Client: The target is large ribosomal subunit protein mL53, from Ostreidae.

Target sequence: MKAKGVAINFFTKHITLKPVKQIKFSFDPYKNGVRSIREMMCIVSSPKMIKTNQNVVTKVDIKSDRSSPQMKLDFSDGQTVIFKTENLSTMTIVQKFAKLCRERAEKVTIGESAIFASAKPGKLGKKK

Starting nanobody: QVQLVESGGGVVQPGRSLRLSCAASGFTFSNYFMGWYRQAPGKQRELVASIVTPFNQINYADSVKGRFTISRDNSKNTMYLQMNSLKPEDTAVYYCARFGLPLGDDPDDDDYWGQGTQVTVSS

Consultant: The structures and outcomes I describe are computed predictions, not measurements, and real binding may differ.

Client: Numbering each chain sequentially, would changing the binder's Phe55 to Leu and Pro102 to Val hurt binding?

Consultant: Yes, it's predicted to hurt. Phe55 in CDR2 rests against the target's Phe25, Met41, Ser45, Thr58 and Val60, and Pro102 in CDR3 against its Arg35, Arg38 and Glu39. The candidate has no reliable placement, and neither replacement can be blamed alone.

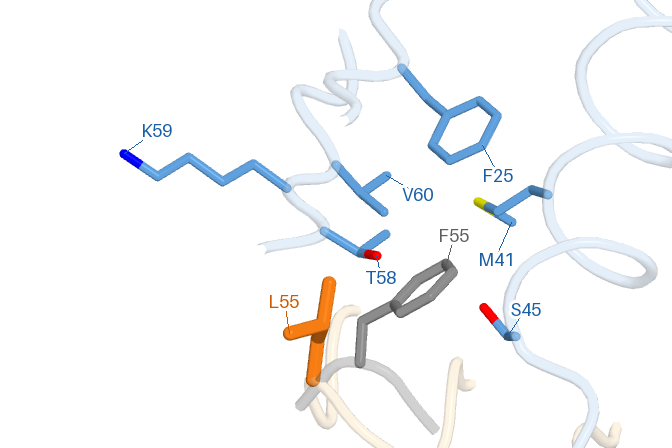
Phe55 to Leu, with the old side chain gray, the new one orange, and target residues including Phe25, Met41 and Val60 blue. In every panel, a dashed line is a polar contact in that particular model; the discussion ignores those that don't recur across predictions.

Client: Does Pro102 to Ala alone lose affinity?

Consultant: Yes, predicted affinity falls, and the binding geometry becomes uncertain. Proline's ring may shape the loop against the target helix in a way that alanine cannot.

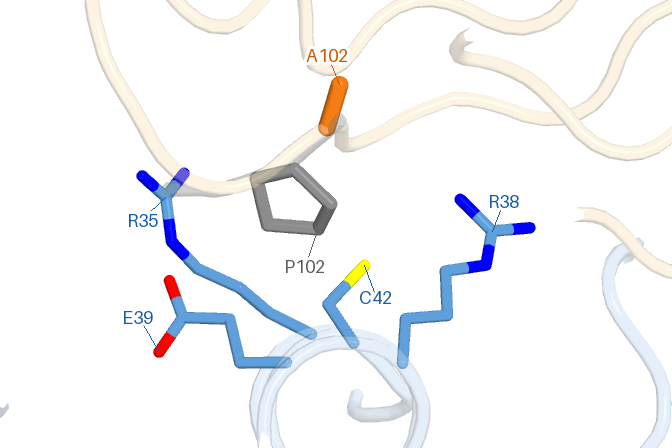
Pro102 to Ala, beside target Arg35, Arg38, Glu39 and Cys42.

Client: Sort Phe33 to Ile with Gln57 to Tyr: stronger, weaker or unchanged?

Consultant: Weaker, in the prediction. Phe33 in CDR1 contacts target Phe27, Pro29 and Ile62, while Gln57 hydrogen-bonds to the target backbone at Thr58 and Val60. Losing that amide may matter, but the candidate docks too uncertainly to tell.

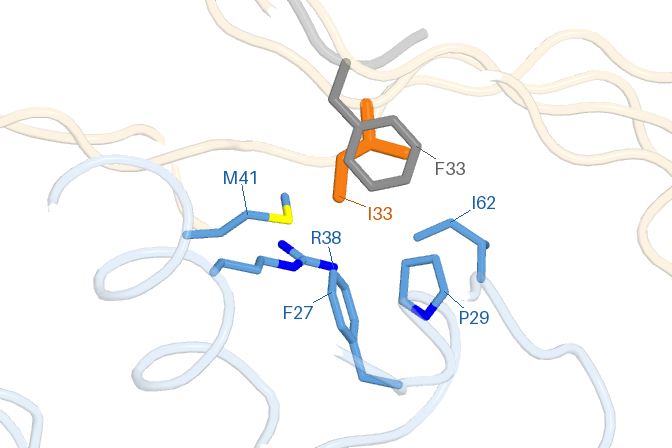
Phe33 to Ile, near target Phe27, Pro29 and Ile62.

Client: Would Ser50 to Gly with Leu103 to Trp hurt?

Consultant: Yes, binding is expected to suffer. Ser50 only grazes target Ile62, whereas Leu103 lies against target Glu39 and Ile43. Tryptophan may be too bulky, or glycine may loosen CDR2, but no dependable complex emerges.

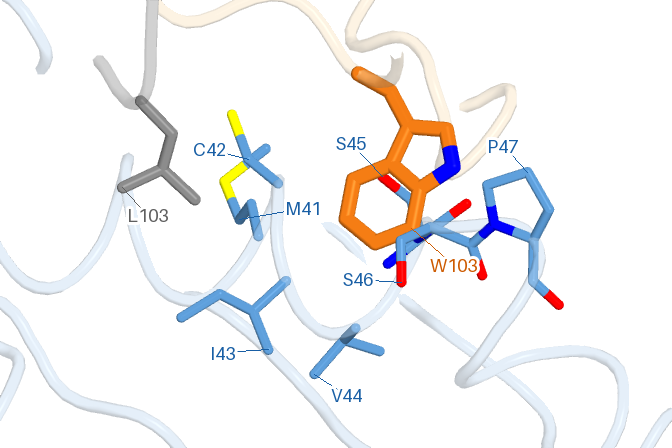
Leu103 to Trp, overlaid on the earlier pose near target Cys42, Ile43 and Ser46.

Client: Does Phe33 to Tyr lose affinity?

Consultant: Yes, modelled affinity drops, so the starting design remains the current lead. The added hydroxyl may suit the target's nonpolar Phe27, Pro29 and Ile62 poorly, although the candidate's placement is unresolved.

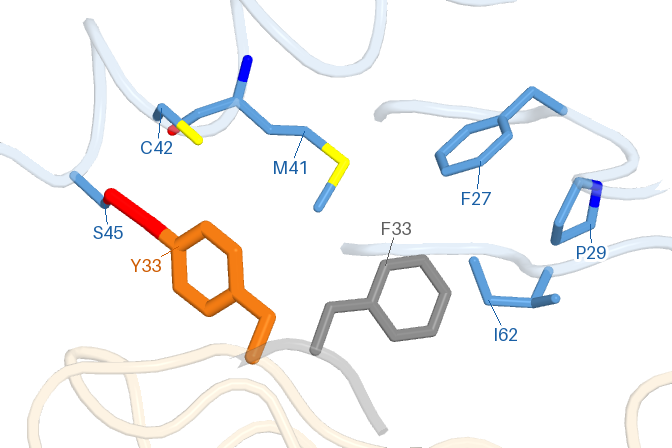
Phe33 to Tyr, near target Phe27, Pro29 and Ile62.

Client: Where do you place Phe33 to Ile with Asp109 to Phe?

Consultant: Among the stronger predicted binders, and it becomes the current lead. Ile33 keeps target Phe27 and Ile62 but drops Pro29. Position 109 trades a salt bridge with target Lys2 for packing against target Arg35, Arg38 and Glu39, plus a backbone hydrogen bond to Arg38.

The binder's Leu101 also gains target Arg38 and Met41, and its Gly104 backbone bonds to Arg35, while Phe55 loses target Phe25 and Pro102 loses target Glu39. CDR3 seems to settle onto the helix, but neither replacement earns sole credit.

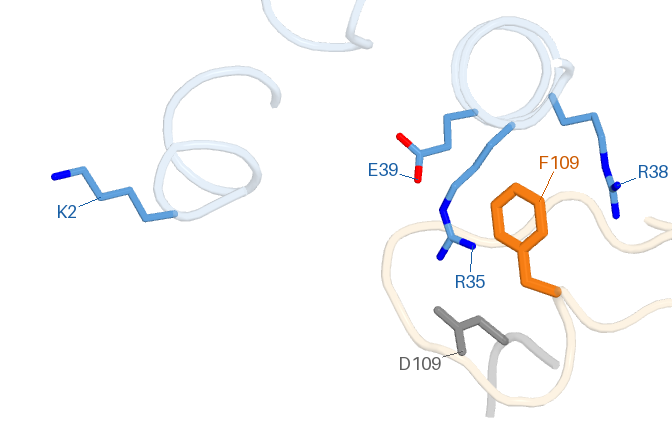
Asp109 to Phe, with target Lys2, Arg35, Arg38 and Glu39.

Client: Would Ser30 to Asn hurt the current lead?

Consultant: Yes, it's predicted to weaken binding. Neither residue consistently touches the target, yet Gly104 loses its backbone bonds to target Arg35 and Glu39. The contacts don't explain this indirect effect.

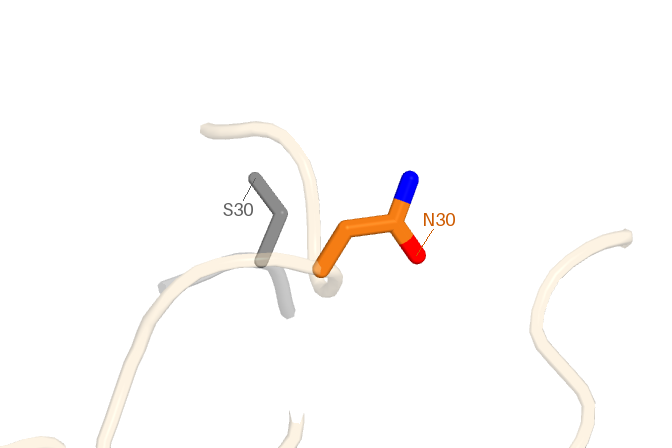
Ser30 to Asn, with no target residue close enough to draw.

Client: Does Phe55 to Tyr with Asn59 to Ile cost affinity?

Consultant: Yes, a large loss is predicted, with no trustworthy docking. Tyrosine would bring a hydroxyl toward target Met41 and Val60. Asn59 lies against target Ile62 and hydrogen-bonds to the backbone of Val60, which isoleucine's side chain cannot do. Either replacement could be responsible.

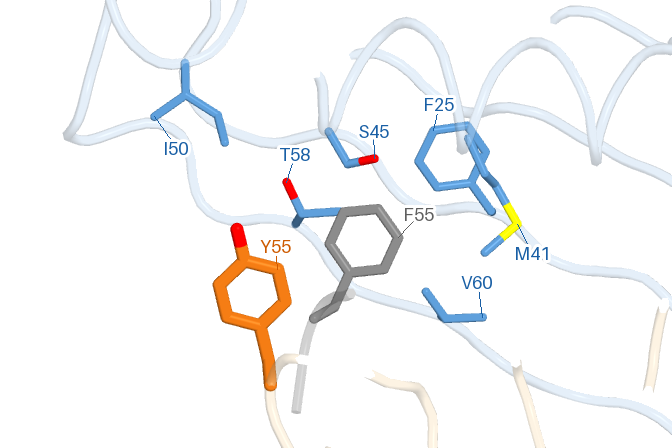
Phe55 to Tyr, overlaid on the earlier pose near target Met41, Ser45, Thr58 and Val60.

Client: Is Asp111 to Tyr stronger, weaker or unchanged?

Consultant: Weaker, as modelled. Tyrosine touches target Pro29 and Arg38 and bonds to Pro29's backbone, but gives up the salt bridge to Arg38. The binder also loses Gly104's backbone bonds and Leu103's contact with target Ile43. The charge pair appears worth more than the added packing.

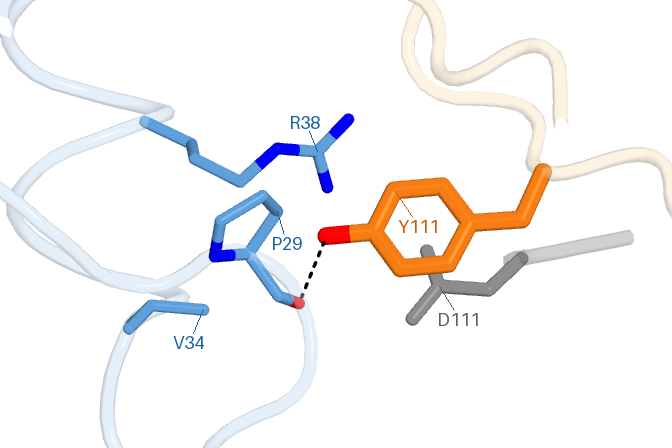
Asp111 to Tyr, beside target Pro29, Val34 and Arg38.

Client: Would Phe109 to Gln hurt how the binder sticks?

Consultant: No, it's predicted to help greatly, and this becomes the current lead. Phenylalanine lies across target Arg35, Arg38 and Glu39, while glutamine only brushes Arg38. The binder's Gln57 also loses target Lys59 and its bond to Val60. These losses don't explain the gain, though a neutral polar side chain may suit these charged surroundings better than an aromatic or acidic one.

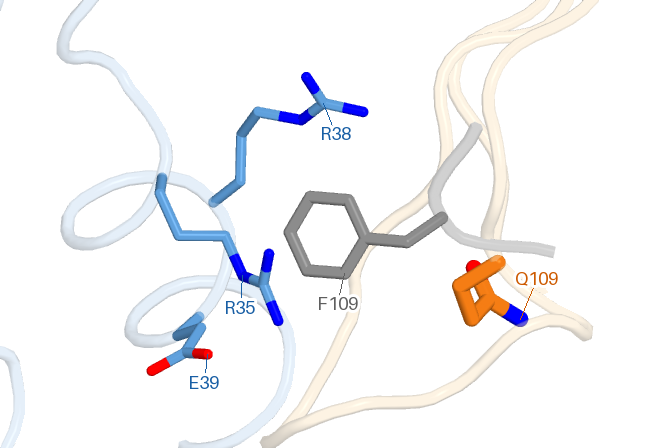
Phe109 to Gln, beside target Arg35, Arg38 and Glu39.

Client: Does Pro102 to Tyr lose affinity?

Consultant: No, it gains predicted affinity and is carried forward. Proline rests on target Arg35, whereas tyrosine only skims target Glu39 and Cys42. Gln57 recovers its lost contacts and Gln109's backbone bonds to target Arg38, although Ile33 loses target Ile62 and Phe55 loses target Val44. The benefit may come from how the loop sits.

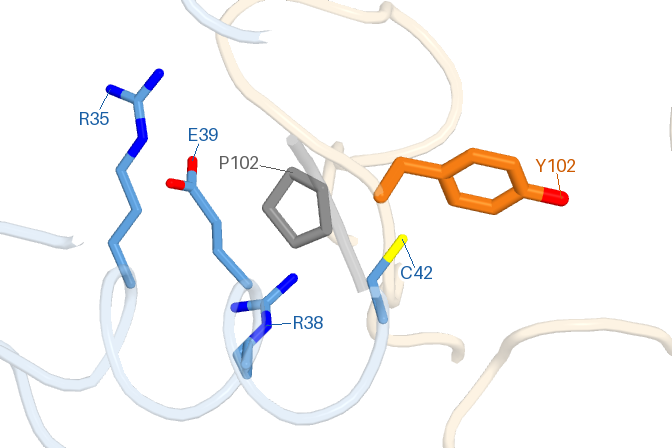
Pro102 to Tyr, near target Arg35, Arg38, Glu39 and Cys42.

Client: Which bin does Gly104 to Arg belong in?

Consultant: Much weaker, by prediction. Glycine's backbone bonds to target Arg35 and Glu39 give way to a glancing contact with target Cys42. The binder's Tyr102 gains packing along the helix, but Gln109 loses its bond to target Arg38. A side chain here probably disrupts the loop's close approach.

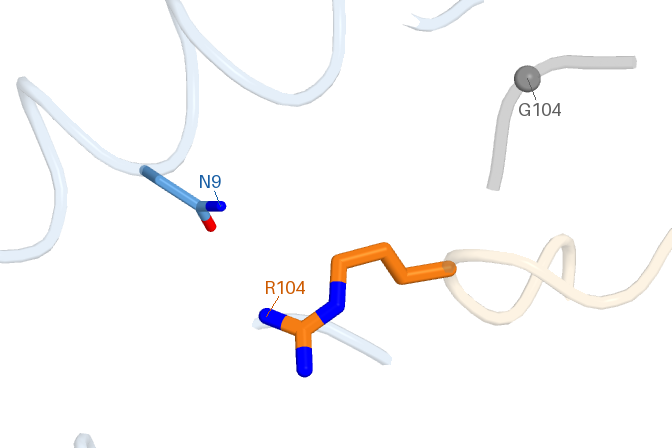
Gly104 to Arg near target Asn9, with the old binder overlaid on the new pose.

Client: Would Tyr102 to Gly hurt?

Consultant: Yes, weaker binding is expected. Both residues make only faint contact with target Glu39 and Cys42. Ile33 even regains target Ile62, and Gln109 adds bonds to target Arg35 and Glu39, so contacts don't account for the loss. Glycine may leave the loop too flexible.

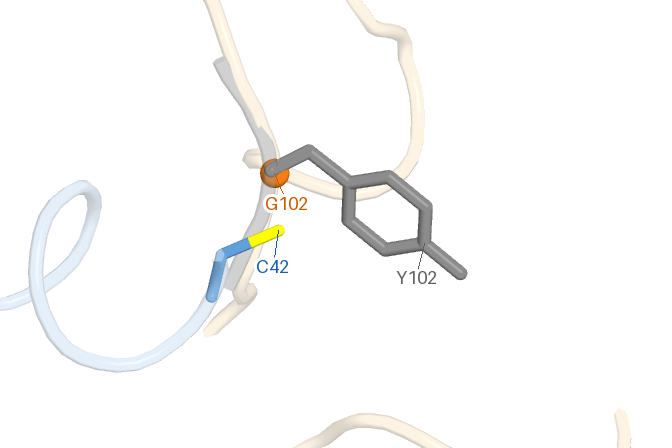
Tyr102 to Gly, beside target Cys42.

Client: Does Asp105 to Ile with Asp106 to Trp lose affinity?

Consultant: Yes, computed affinity falls sharply. Position 105 grazes target Arg35 either way. Trp106 reaches target Ala3 and Lys4, where aspartate has no steady partner, while Leu103 loses target Cys42. Removing both negative charges near a basic target may be costly, but the replacements can't be separated.

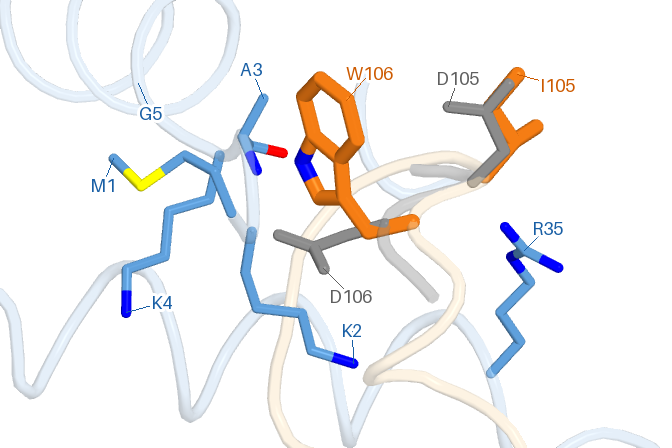
Asp105 to Ile and Asp106 to Trp, near target Ala3, Lys4 and Arg35.

Client: Sort Leu101 to Ile: stronger, weaker or unchanged?

Consultant: Far weaker, as predicted. Leucine fits against target Arg38 and Met41. Isoleucine keeps Met41 but exchanges Arg38 for Cys42, while the binder's Ile33 regains target Ile62. The two side chains are the same size, so branching next to the backbone probably spoils the fit.

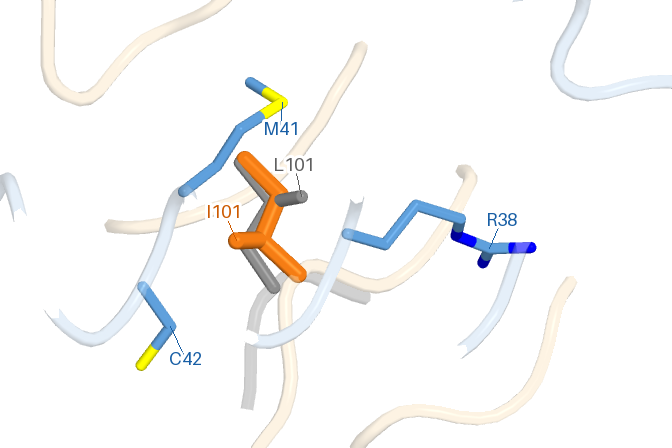
Leu101 to Ile, beside target Arg38, Met41 and Cys42.

Client: Would Gly104 to Glu hurt?

Consultant: Yes, it's predicted to hurt badly. Glutamate touches target Gly5, and the backbone bonds to target Arg35 and Glu39 disappear. Tyr102 again gains helix contacts, but Leu103 loses target Glu39 and Gln109 loses its bond to target Arg38. Both charges fare poorly, suggesting that glycine's small size or backbone freedom matters.

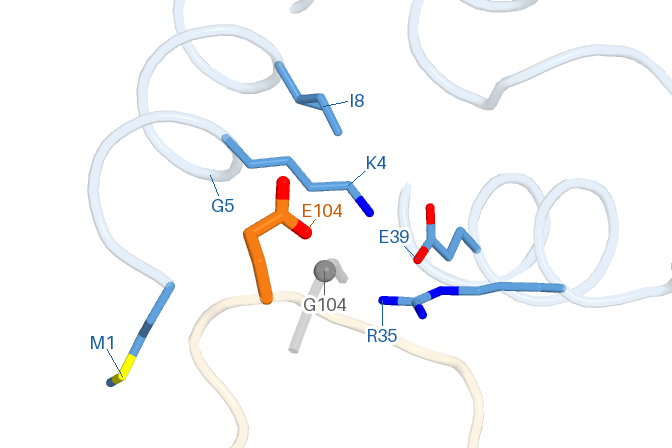
Gly104 to Glu, with target Gly5, Arg35 and Glu39.

Client: Does Tyr102 to Asp lose affinity?

Consultant: Yes, the expected loss is large. Aspartate sits more firmly against target Cys42, but Leu103 shifts from target Cys42 and Ile43 to Arg35 and Arg38, and Gln109 loses its backbone bond. Repulsion from target Glu39 may displace the loop.

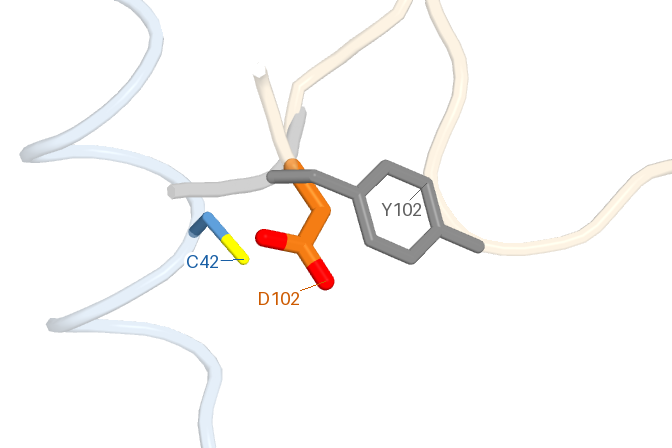
Tyr102 to Asp, beside target Cys42.

Client: Which design comes out best overall?

Consultant: The one carrying Phe33 to Ile, Pro102 to Tyr and Asp109 to Gln. It is predicted to bind far better than the start, with a confidently modelled interface.

Final sequence: QVQLVESGGGVVQPGRSLRLSCAASGFTFSNYIMGWYRQAPGKQRELVASIVTPFNQINYADSVKGRFTISRDNSKNTMYLQMNSLKPEDTAVYYCARFGLYLGDDPDQDDYWGQGTQVTVSS

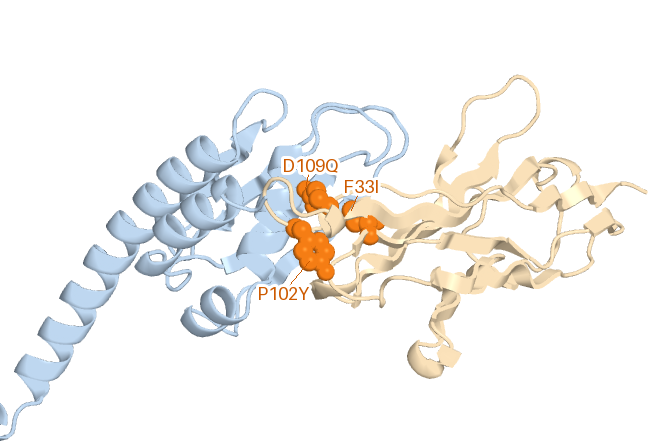
The final complex, with the target pale blue, the binder pale orange, and side chains that differ from the start as orange spheres.

Client: What does this target want from a binder?

Consultant: The predictions favor a CDR3 fitted closely to the target helix from Arg35 to Ile43. Target Arg38 is central, taking a salt bridge from the binder's Asp111, backbone bonds from Gly100 and Gln109, and packing from Leu101. The binder's Leu103 supplies nonpolar contact, and Gly104 lets the backbone bond to the helix. Among the residues tried, tyrosine does best at 102 and glutamine at 109, despite little side-chain contact.

Elsewhere, they favor the binder's nonpolar Ile33, Leu47, Val52 and Phe55 over the target's Phe27, Met41, Val60 and Ile62, with the amides of Gln57 and Asn59 bonding to the target strand's backbone. The binder's Phe99, Arg45 and Trp113 cover target Pro29 and Tyr30, though no candidate tests them.

On the binder, they argue against charged side chains at 104, isoleucine at 101, small or acidic residues at 102, and tyrosine at 33 or 111. Added contacts alone are a poor guide to predicted affinity, especially when they cost the loop its backbone hydrogen bonds.